# A Nanobody at the Loops and Strands of a STAS/SEC14 Domain

A glutamate sits in a loop of the target, a STAS/SEC14 domain-containing protein from Flammeovirga, offering a binder both a charged side chain and a polar backbone. All structures and effects described here were computed, not measured, with each design assessed at its predicted interface.

Target sequence: MNKIYTCNAAVIDVTDFPIVTMTCLSENPTHQDIIEFKALKEKVFDKFDTPFVVIDDSSNIKWISSSARAEYGRLLNEHDKRYQNLLRAYFIVAPNKLMKVILNTMNKIFKREIRQYVYDDIDMARSFAELDSEVIKSISNVS

Starting nanobody: DVQLVESGGGLVQPGGSLRLSCAASESISRFPFMAWYRQGPGEQRELVAVILSNGRLAYADSVKGRFTISRDNAKNMVYLLMSNLRPEDTAVYYCNRNSRGPWGQGTQVTVSS

The predicted pose of the binder on its target:
């Protein structure tokens, strides 16, 4: 079974499900990179049928153009609605101030249906994602 | 800016093996990944292999089972071991931490009888 999926713009690693890790492969993702990422994310995420959390490693990103920001915002709005029943939270790695400003701006424009938490490094994001994933496992045993 | 220098390419017969090297000018352990890309004649540059910061590996379908990416953080080196090479593997190979460049000179691999 394939546990790690790639396109030119991203890697999605499901080895540690219910913790899913996404890694951006570009320092300055383009509009086309966002389109490719959207397709990969849907291919992988649409297969899930139990609750999960996402680590979004954006630490490689230094800049995003206005058109790529707009496309990414539309992606987030669409995917919040699409996955809100199973995707419990994003744990986002965004160590630079520019990415934090971009994320804050997007959050003001769109009502976010899925919780997001921002960290300076991957180890912190993983630690909190692991805590949330243990709660998910506990809840799923009650139904 | 990190400087990346590729080497180890050459002419090889089908079925042969090569080991590509990528020397980085600064620590690679801080990057979320390192990757190899290739661009064949008249083709777009494509992802070949990725090594993530946690050590996990991903490969394009066309090279799975034949290529192995690895790294040595102490030496700031990334490697691509290529085995069972085919004519369609002929390309300039690049390493990078950014799928959008900038790109080095690359190293030419030519698989021909």
């Amino acid at each position: 079974m394939n546990k790690i999926y790639t396109c030119n713009a991203a890697v999605i690693d499901v080895t540690d499900f219910p913790i899913v890790t996404m890694t951006c492969l570009s320092e300055n993702p383009t509009h086309q990179d966002i389109i490719e990422f959207k397709a990969l994310k849907e291919k992988v995420f649409d297969k899930f049928d139990t609750p999960f959390v996402v680590i979004d490693d954006s630490s490689n990103i230094k800049w995003i153009s206005s058109s790529a920001r707009a496309e990414y915002g539309r992606l987030l709005n669409e995917h919040d609605k699409r996955y809100q029943n199973l995707l419990r939270a994003y744990f986002i790695v965004a160590p630079n101030k520019l990415m934090k400003v971009i994320l804050n701006t997007m959050n003001k424009i769109f009502k976010r249906e899925i919780r997001q938490y921002v960290y300076d490094d991957i180890d912190m994001a993983r630690s909190f994602a692991e805590l949330d994933s243990e709660v998910i496992k506990s809840i799923s045993n009650v139904s | 800016d990190v400087q990346l220098v590729e080497s180890g390419g050459g002419l090889v017969q089908p079925g042969g093996s090569l080991r590509l090297s990528c020397a980085a000018s600064e620590s690679i352990s801080r990057f979320p990944f390192m990757a190899w890309y290739r661009q064949g004649p008249g083709e777009q540059r494509e992802l070949v292999a990725v090594i993530l910061s946690n050590g996990r590996l991903a490969y394009a379908d066309s090279v799975k089972g034949r290529f192995t990416i690895s790294r040595d953080n102490a030496k700031n080196m990334v490697y691509l071991l290529m085995s069972n090479l085919r004519p369609e593997d002929t390309a300039v190979y690049y390493c990078n931490r950014n799928s959008r460049g900038p790109w080095g000179q690359g190293t030419q691999v030519t698989v021909s009888s």

Numbering is sequential along each chain, with no antibody scheme applied. The binder's CDR3 lay along the target loop carrying that glutamate, Glu27, while CDR2 covered the neighbouring strands. Each mutant was made from the running best and compared with it.

## CDR3 and CDR2 across the site

Introducing N98R into the binder sharply decreased its predicted affinity. Asn98 in CDR3 had hydrogen-bonded to the side chain and backbone of target Glu27. Arginine might seem a natural partner for glutamate, but the mutant could not be placed reliably on the target.

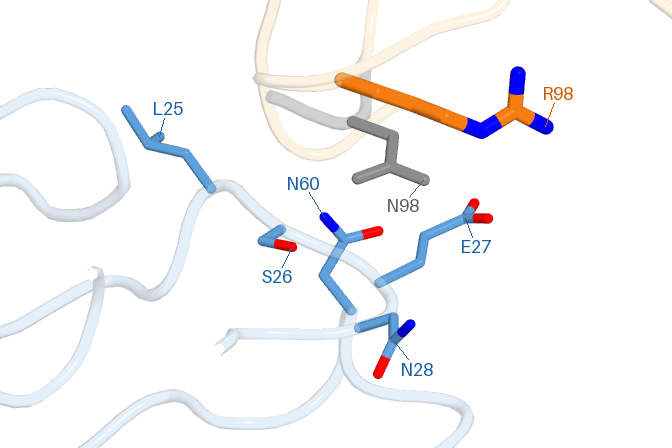
N98R near target Ser26, Glu27 and Asn28, with the old side chain gray, the new one orange and target residues blue. The close-ups each come from a single predicted structure, whose polar contacts are dashed; a bond that most other predictions lack is treated as absent in the text.

The Y59F mutant was predicted to bind more strongly and became the running best. With or without its hydroxyl, this CDR2 ring only grazed target Thr6, and binder Ala58 lost contact with target Ile4. The contacts did not explain the gain.

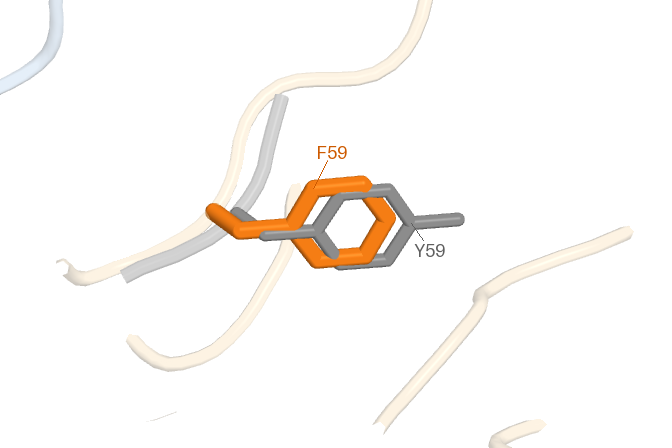
Y59F, with no target residue close enough to be drawn.

With N98D, modelled engagement with the target weakened. Aspartate kept the hydrogen bond to the backbone of target Glu27 but lost the one to its side chain, and probably suffered from the like charge. Binder Arg100 also lost its salt bridge to target Asp33.

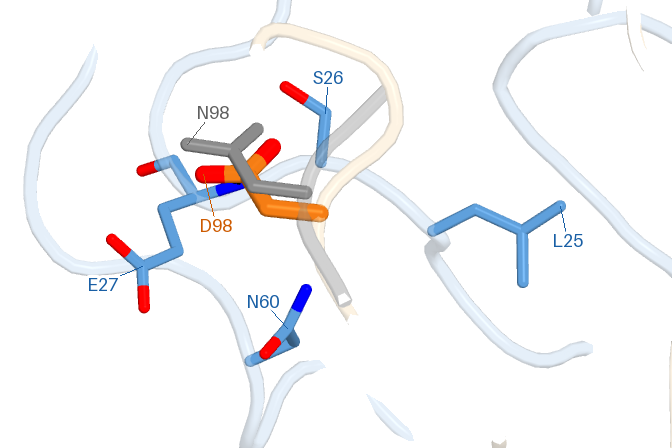
N98D beside target Ser26 and Glu27.

For L52N, predicted binding fell steeply. Leu52 in CDR2 had packed against target Thr23, and the mutant had no dependable pose. A polar amide was probably a poor substitute for a hydrocarbon side chain on this strand.

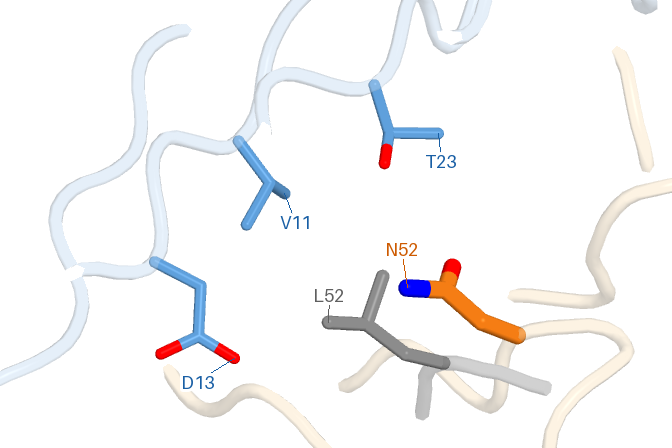
L52N near target Val11, Asp13 and Thr23.

## CDR3 between target Leu25 and Asp33

Introducing N98K greatly reduced predicted affinity. Like arginine, lysine left the complex without a trustworthy model, suggesting that a long cation could not replace the close hydrogen bonding of Asn98 to target Glu27.

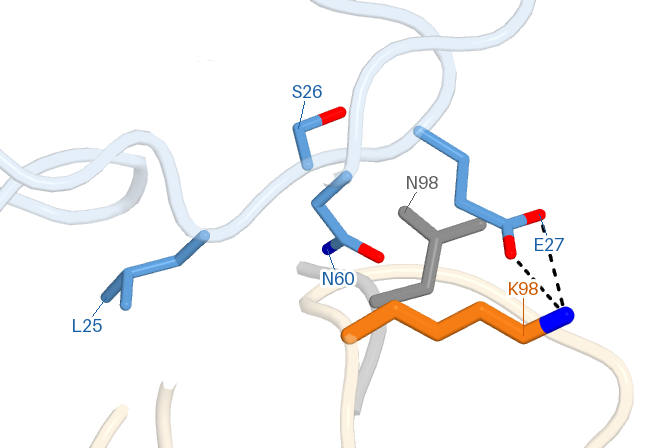
N98K near target Leu25, Ser26 and Glu27.

The R100N mutant was expected to bind more tightly and became the running best, now carrying Y59F and R100N. Arg100 had formed a salt bridge with target Asp33 and a hydrogen bond with Thr30. The shorter asparagine instead hydrogen-bonded to target Ser26 and Asp33, while binder Leu47 and Val50 gained packing on target Leu25. A compact polar group apparently let the surfaces fit better, outweighing the lost charge pair.

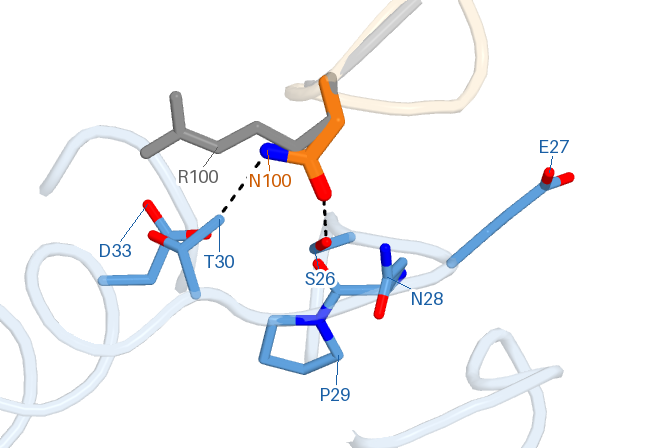
R100N among target Ser26, Thr30 and Asp33.

The N100I mutant's predicted engagement faded badly, and no reliable pose emerged. Isoleucine's side chain cannot make the hydrogen bonds that Asn100 had made to target Ser26 and Asp33, so polarity, and not merely shorter length, seemed to matter.

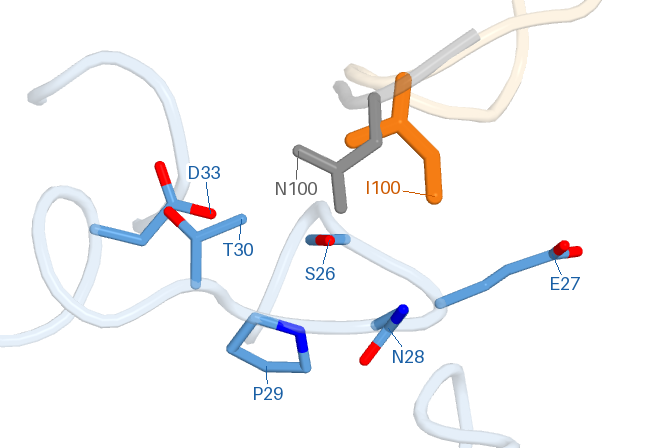
N100I near target Ser26, Asn28 and Asp33.

For S99D, computed binding dropped sharply. Ser99 had packed on target Leu25 and paired with it backbone to backbone. Aspartate gave up those contacts for a hydrogen bond to target Ser26, and brought its charge close to target Asp33. Repulsion may have shifted CDR3, since binder Arg97 and Asn98 also lost hydrogen bonds.

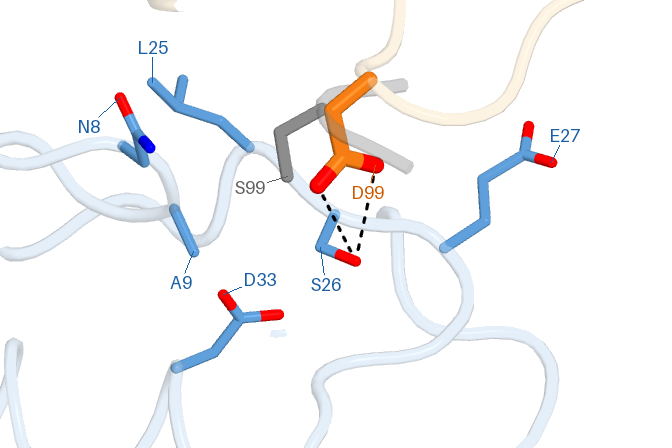
S99D near target Leu25, Ser26 and Asp33.

Introducing S99Y also caused a large loss of predicted affinity. Tyrosine kept the backbone pairing with target Leu25 and packed on target Asn8, Ala9, Ser26 and Asp33. The added contact did not help, perhaps because the ring crowded this polar niche without hydrogen-bonding to it.

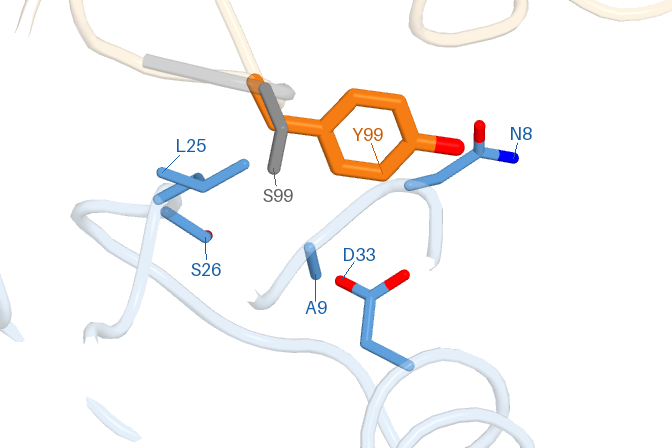
S99Y among target Asn8, Ala9, Ser26 and Asp33.

The N98A mutant was predicted to bind less strongly. Alanine still touched target Glu27 but lost the hydrogen bonds of Asn98, pointing to the value of the amide. Binder Asn100 picked up a bond to that glutamate's backbone, which apparently did not compensate.

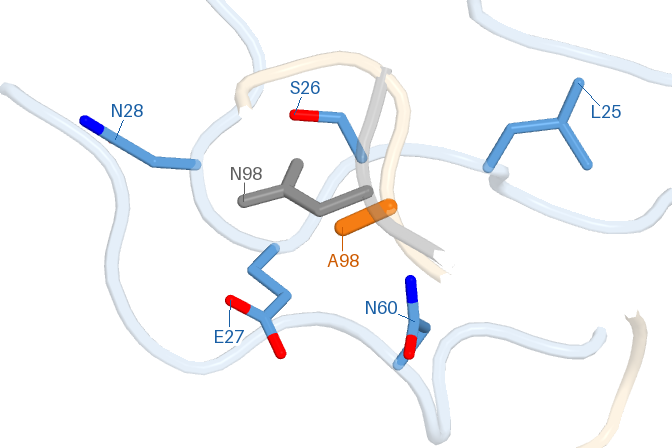
N98A beside target Glu27 and Asn28.

When N98R was tried in the design carrying Asn100, predicted engagement fell steeply. This time arginine did form a salt bridge with target Glu27. However, the hydrogen bonds made by Asn98 vanished, as did the one from the backbone of binder Arg97 to target Asn60. The charge pair seemed to come at the expense of local fit.

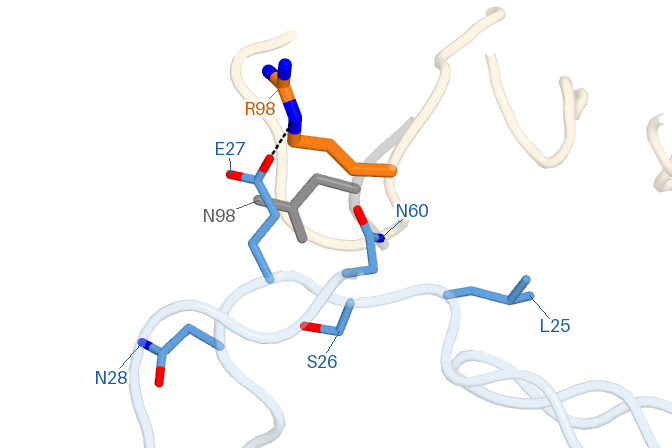
N98R near target Glu27, Asn28 and Asn60.

## CDR1 at target Leu25 and Asn60

For F33L, modelled binding went down markedly. Leucine packed on target Leu25 as Phe33 had, but binder Val50 lost its packing on target Val11 and Leu25. The broad aromatic ring may have supported this hydrophobic cluster in a way leucine could not.

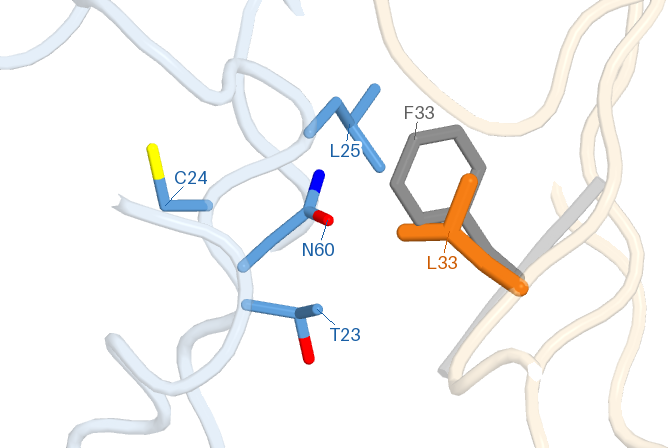
F33L near target Thr23, Cys24 and Leu25.

Introducing P32K left predicted affinity essentially unchanged, and the mutation was not kept. Pro32 had rested on target Asn60, whereas lysine hydrogen-bonded to target Ser59. That gain may have been offset by lost contacts, including the backbone bond from binder Arg97 to target Asn60.

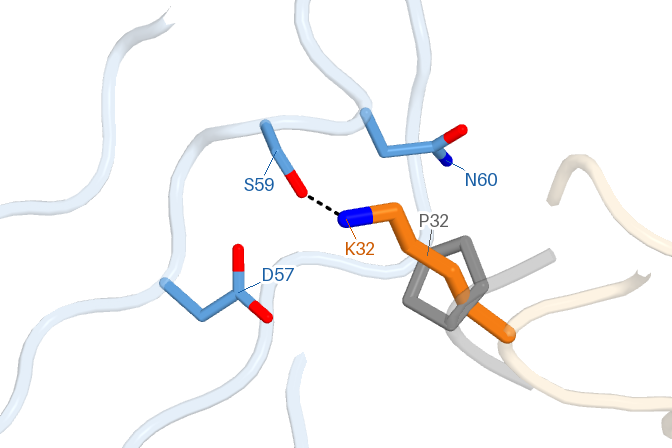
P32K near target Asp57, Ser59 and Asn60.

## The target's polar loops and adjoining strand

The N98D mutant, remade with Asn100 present, was predicted to bind far less strongly. Aspartate again held the backbone of target Glu27 but lost the bond to its side chain. Although it matches asparagine in shape, it lacks the amide donor and probably repelled the glutamate.

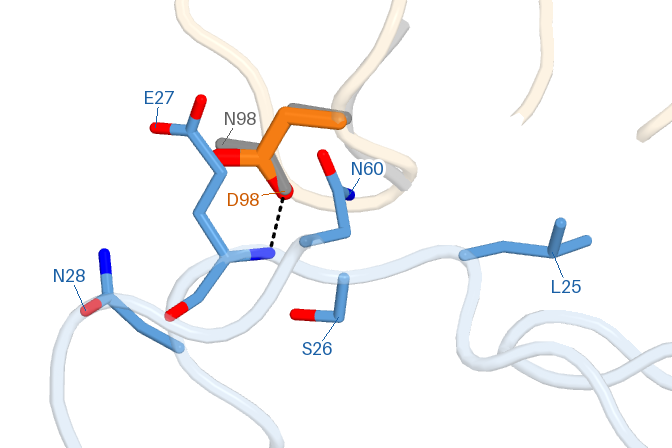
N98D near target Ser26, Glu27 and Asn28.

With S99N, predicted engagement strengthened, and the mutation joined Y59F and R100N in the running best. Asparagine preserved serine's backbone pairing with target Leu25 and added hydrogen bonds to target Ser26, Asp33 and the backbone of Asn8. It appeared to span the niche without aspartate's charge or tyrosine's bulk.

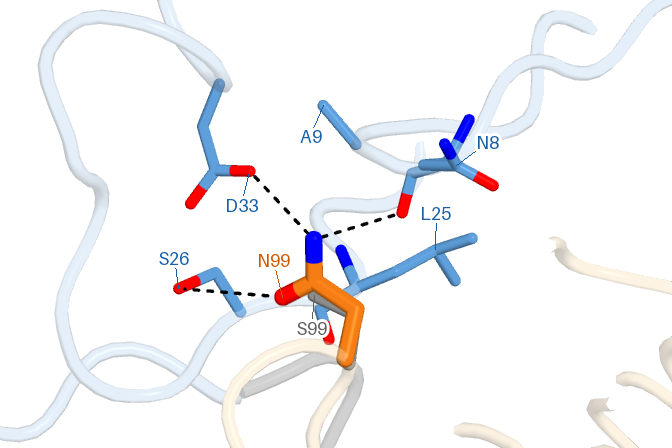
S99N among target Asn8, Leu25, Ser26 and Asp33.

For V50D, predicted binding plunged, and no convincing complex was obtained. Val50 in CDR2 had packed on target Val11. A carboxylate against that nonpolar side chain would probably shed water without finding a polar partner.

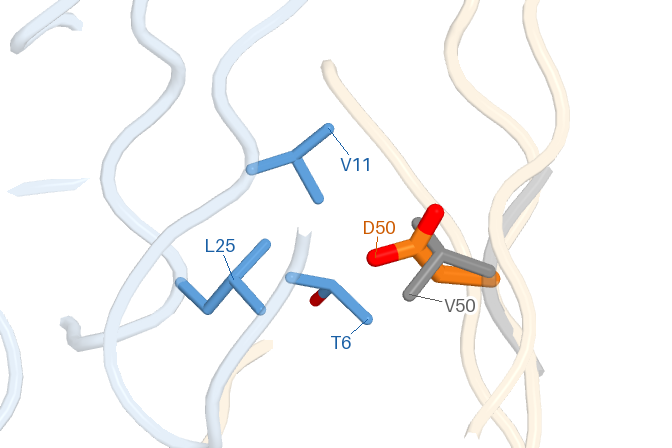
V50D laid onto the earlier design's pose, near target Thr6, Val11 and Leu25.

Introducing N98Y greatly decreased predicted affinity. Tyrosine packed on target Glu27 and Asn60 but made none of the hydrogen bonds of Asn98, and binder Leu47, Leu52 and Ala58 each lost some packing. Added surface seemed no substitute for a well-placed amide.

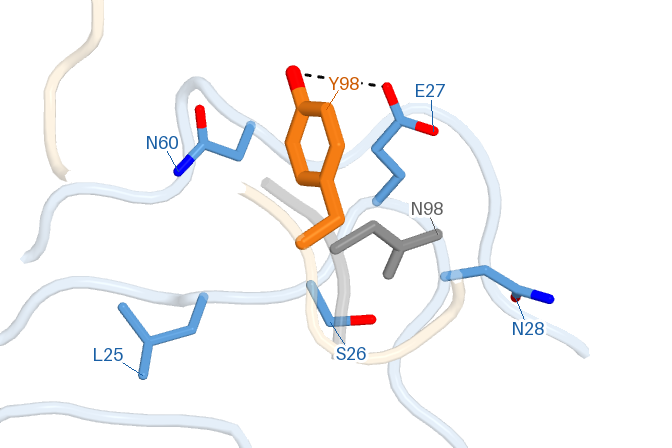
N98Y near target Glu27 and Asn60.

## The whole interface

The best design overall carried Y59F, S99N and R100N. Its modelled interface was confident, and it was predicted to bind far better than the starting nanobody.

Final nanobody: DVQLVESGGGLVQPGGSLRLSCAASESISRFPFMAWYRQGPGEQRELVAVILSNGRLAFADSVKGRFTISRDNAKNMVYLLMSNLRPEDTAVYYCNRNNNGPWGQGTQVTVSS

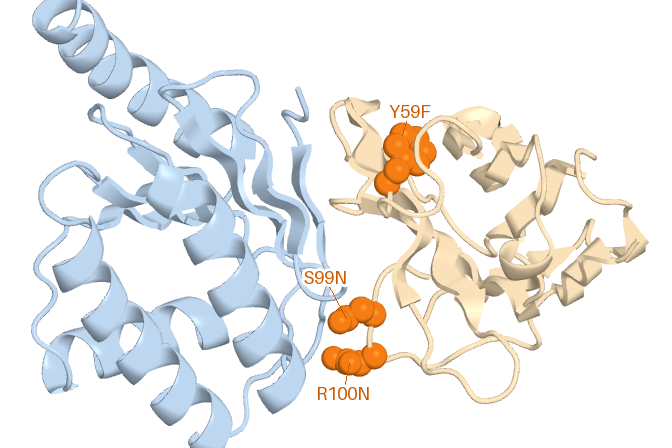
The final complex, with the target pale blue, the binder pale orange and the side chains that differ from the start as orange spheres.

The predictions favored compact, neutral amides at binder positions 98, 99 and 100. Asn98 held target Glu27, Asn99 linked target Asn8, Leu25, Ser26 and Asp33, and Asn100 bonded to target Ser26, Asn28 and Asp33. They disfavored acids or aromatic rings at 98 and 99, long cations or alanine at 98, and isoleucine at 100. Even beside acidic target residues, well-placed hydrogen bonds did better than the salt bridges at 98 and 100.

Elsewhere the predictions favored nonpolar packing, with binder Phe33 on target Leu25, Val50 on target Val11, and Leu52 on target Val11 and Thr23. Leucine at 33, a charge at 50 and an amide at 52 were all disfavored. Binder position 32 tolerated lysine, and position 59 preferred phenylalanine for reasons that remained unclear. Salt bridges from binder Arg56 to target Asp13 and Asp16, and from binder Arg97 to target Glu27, persisted in the final model, although neither arginine was tested by mutation.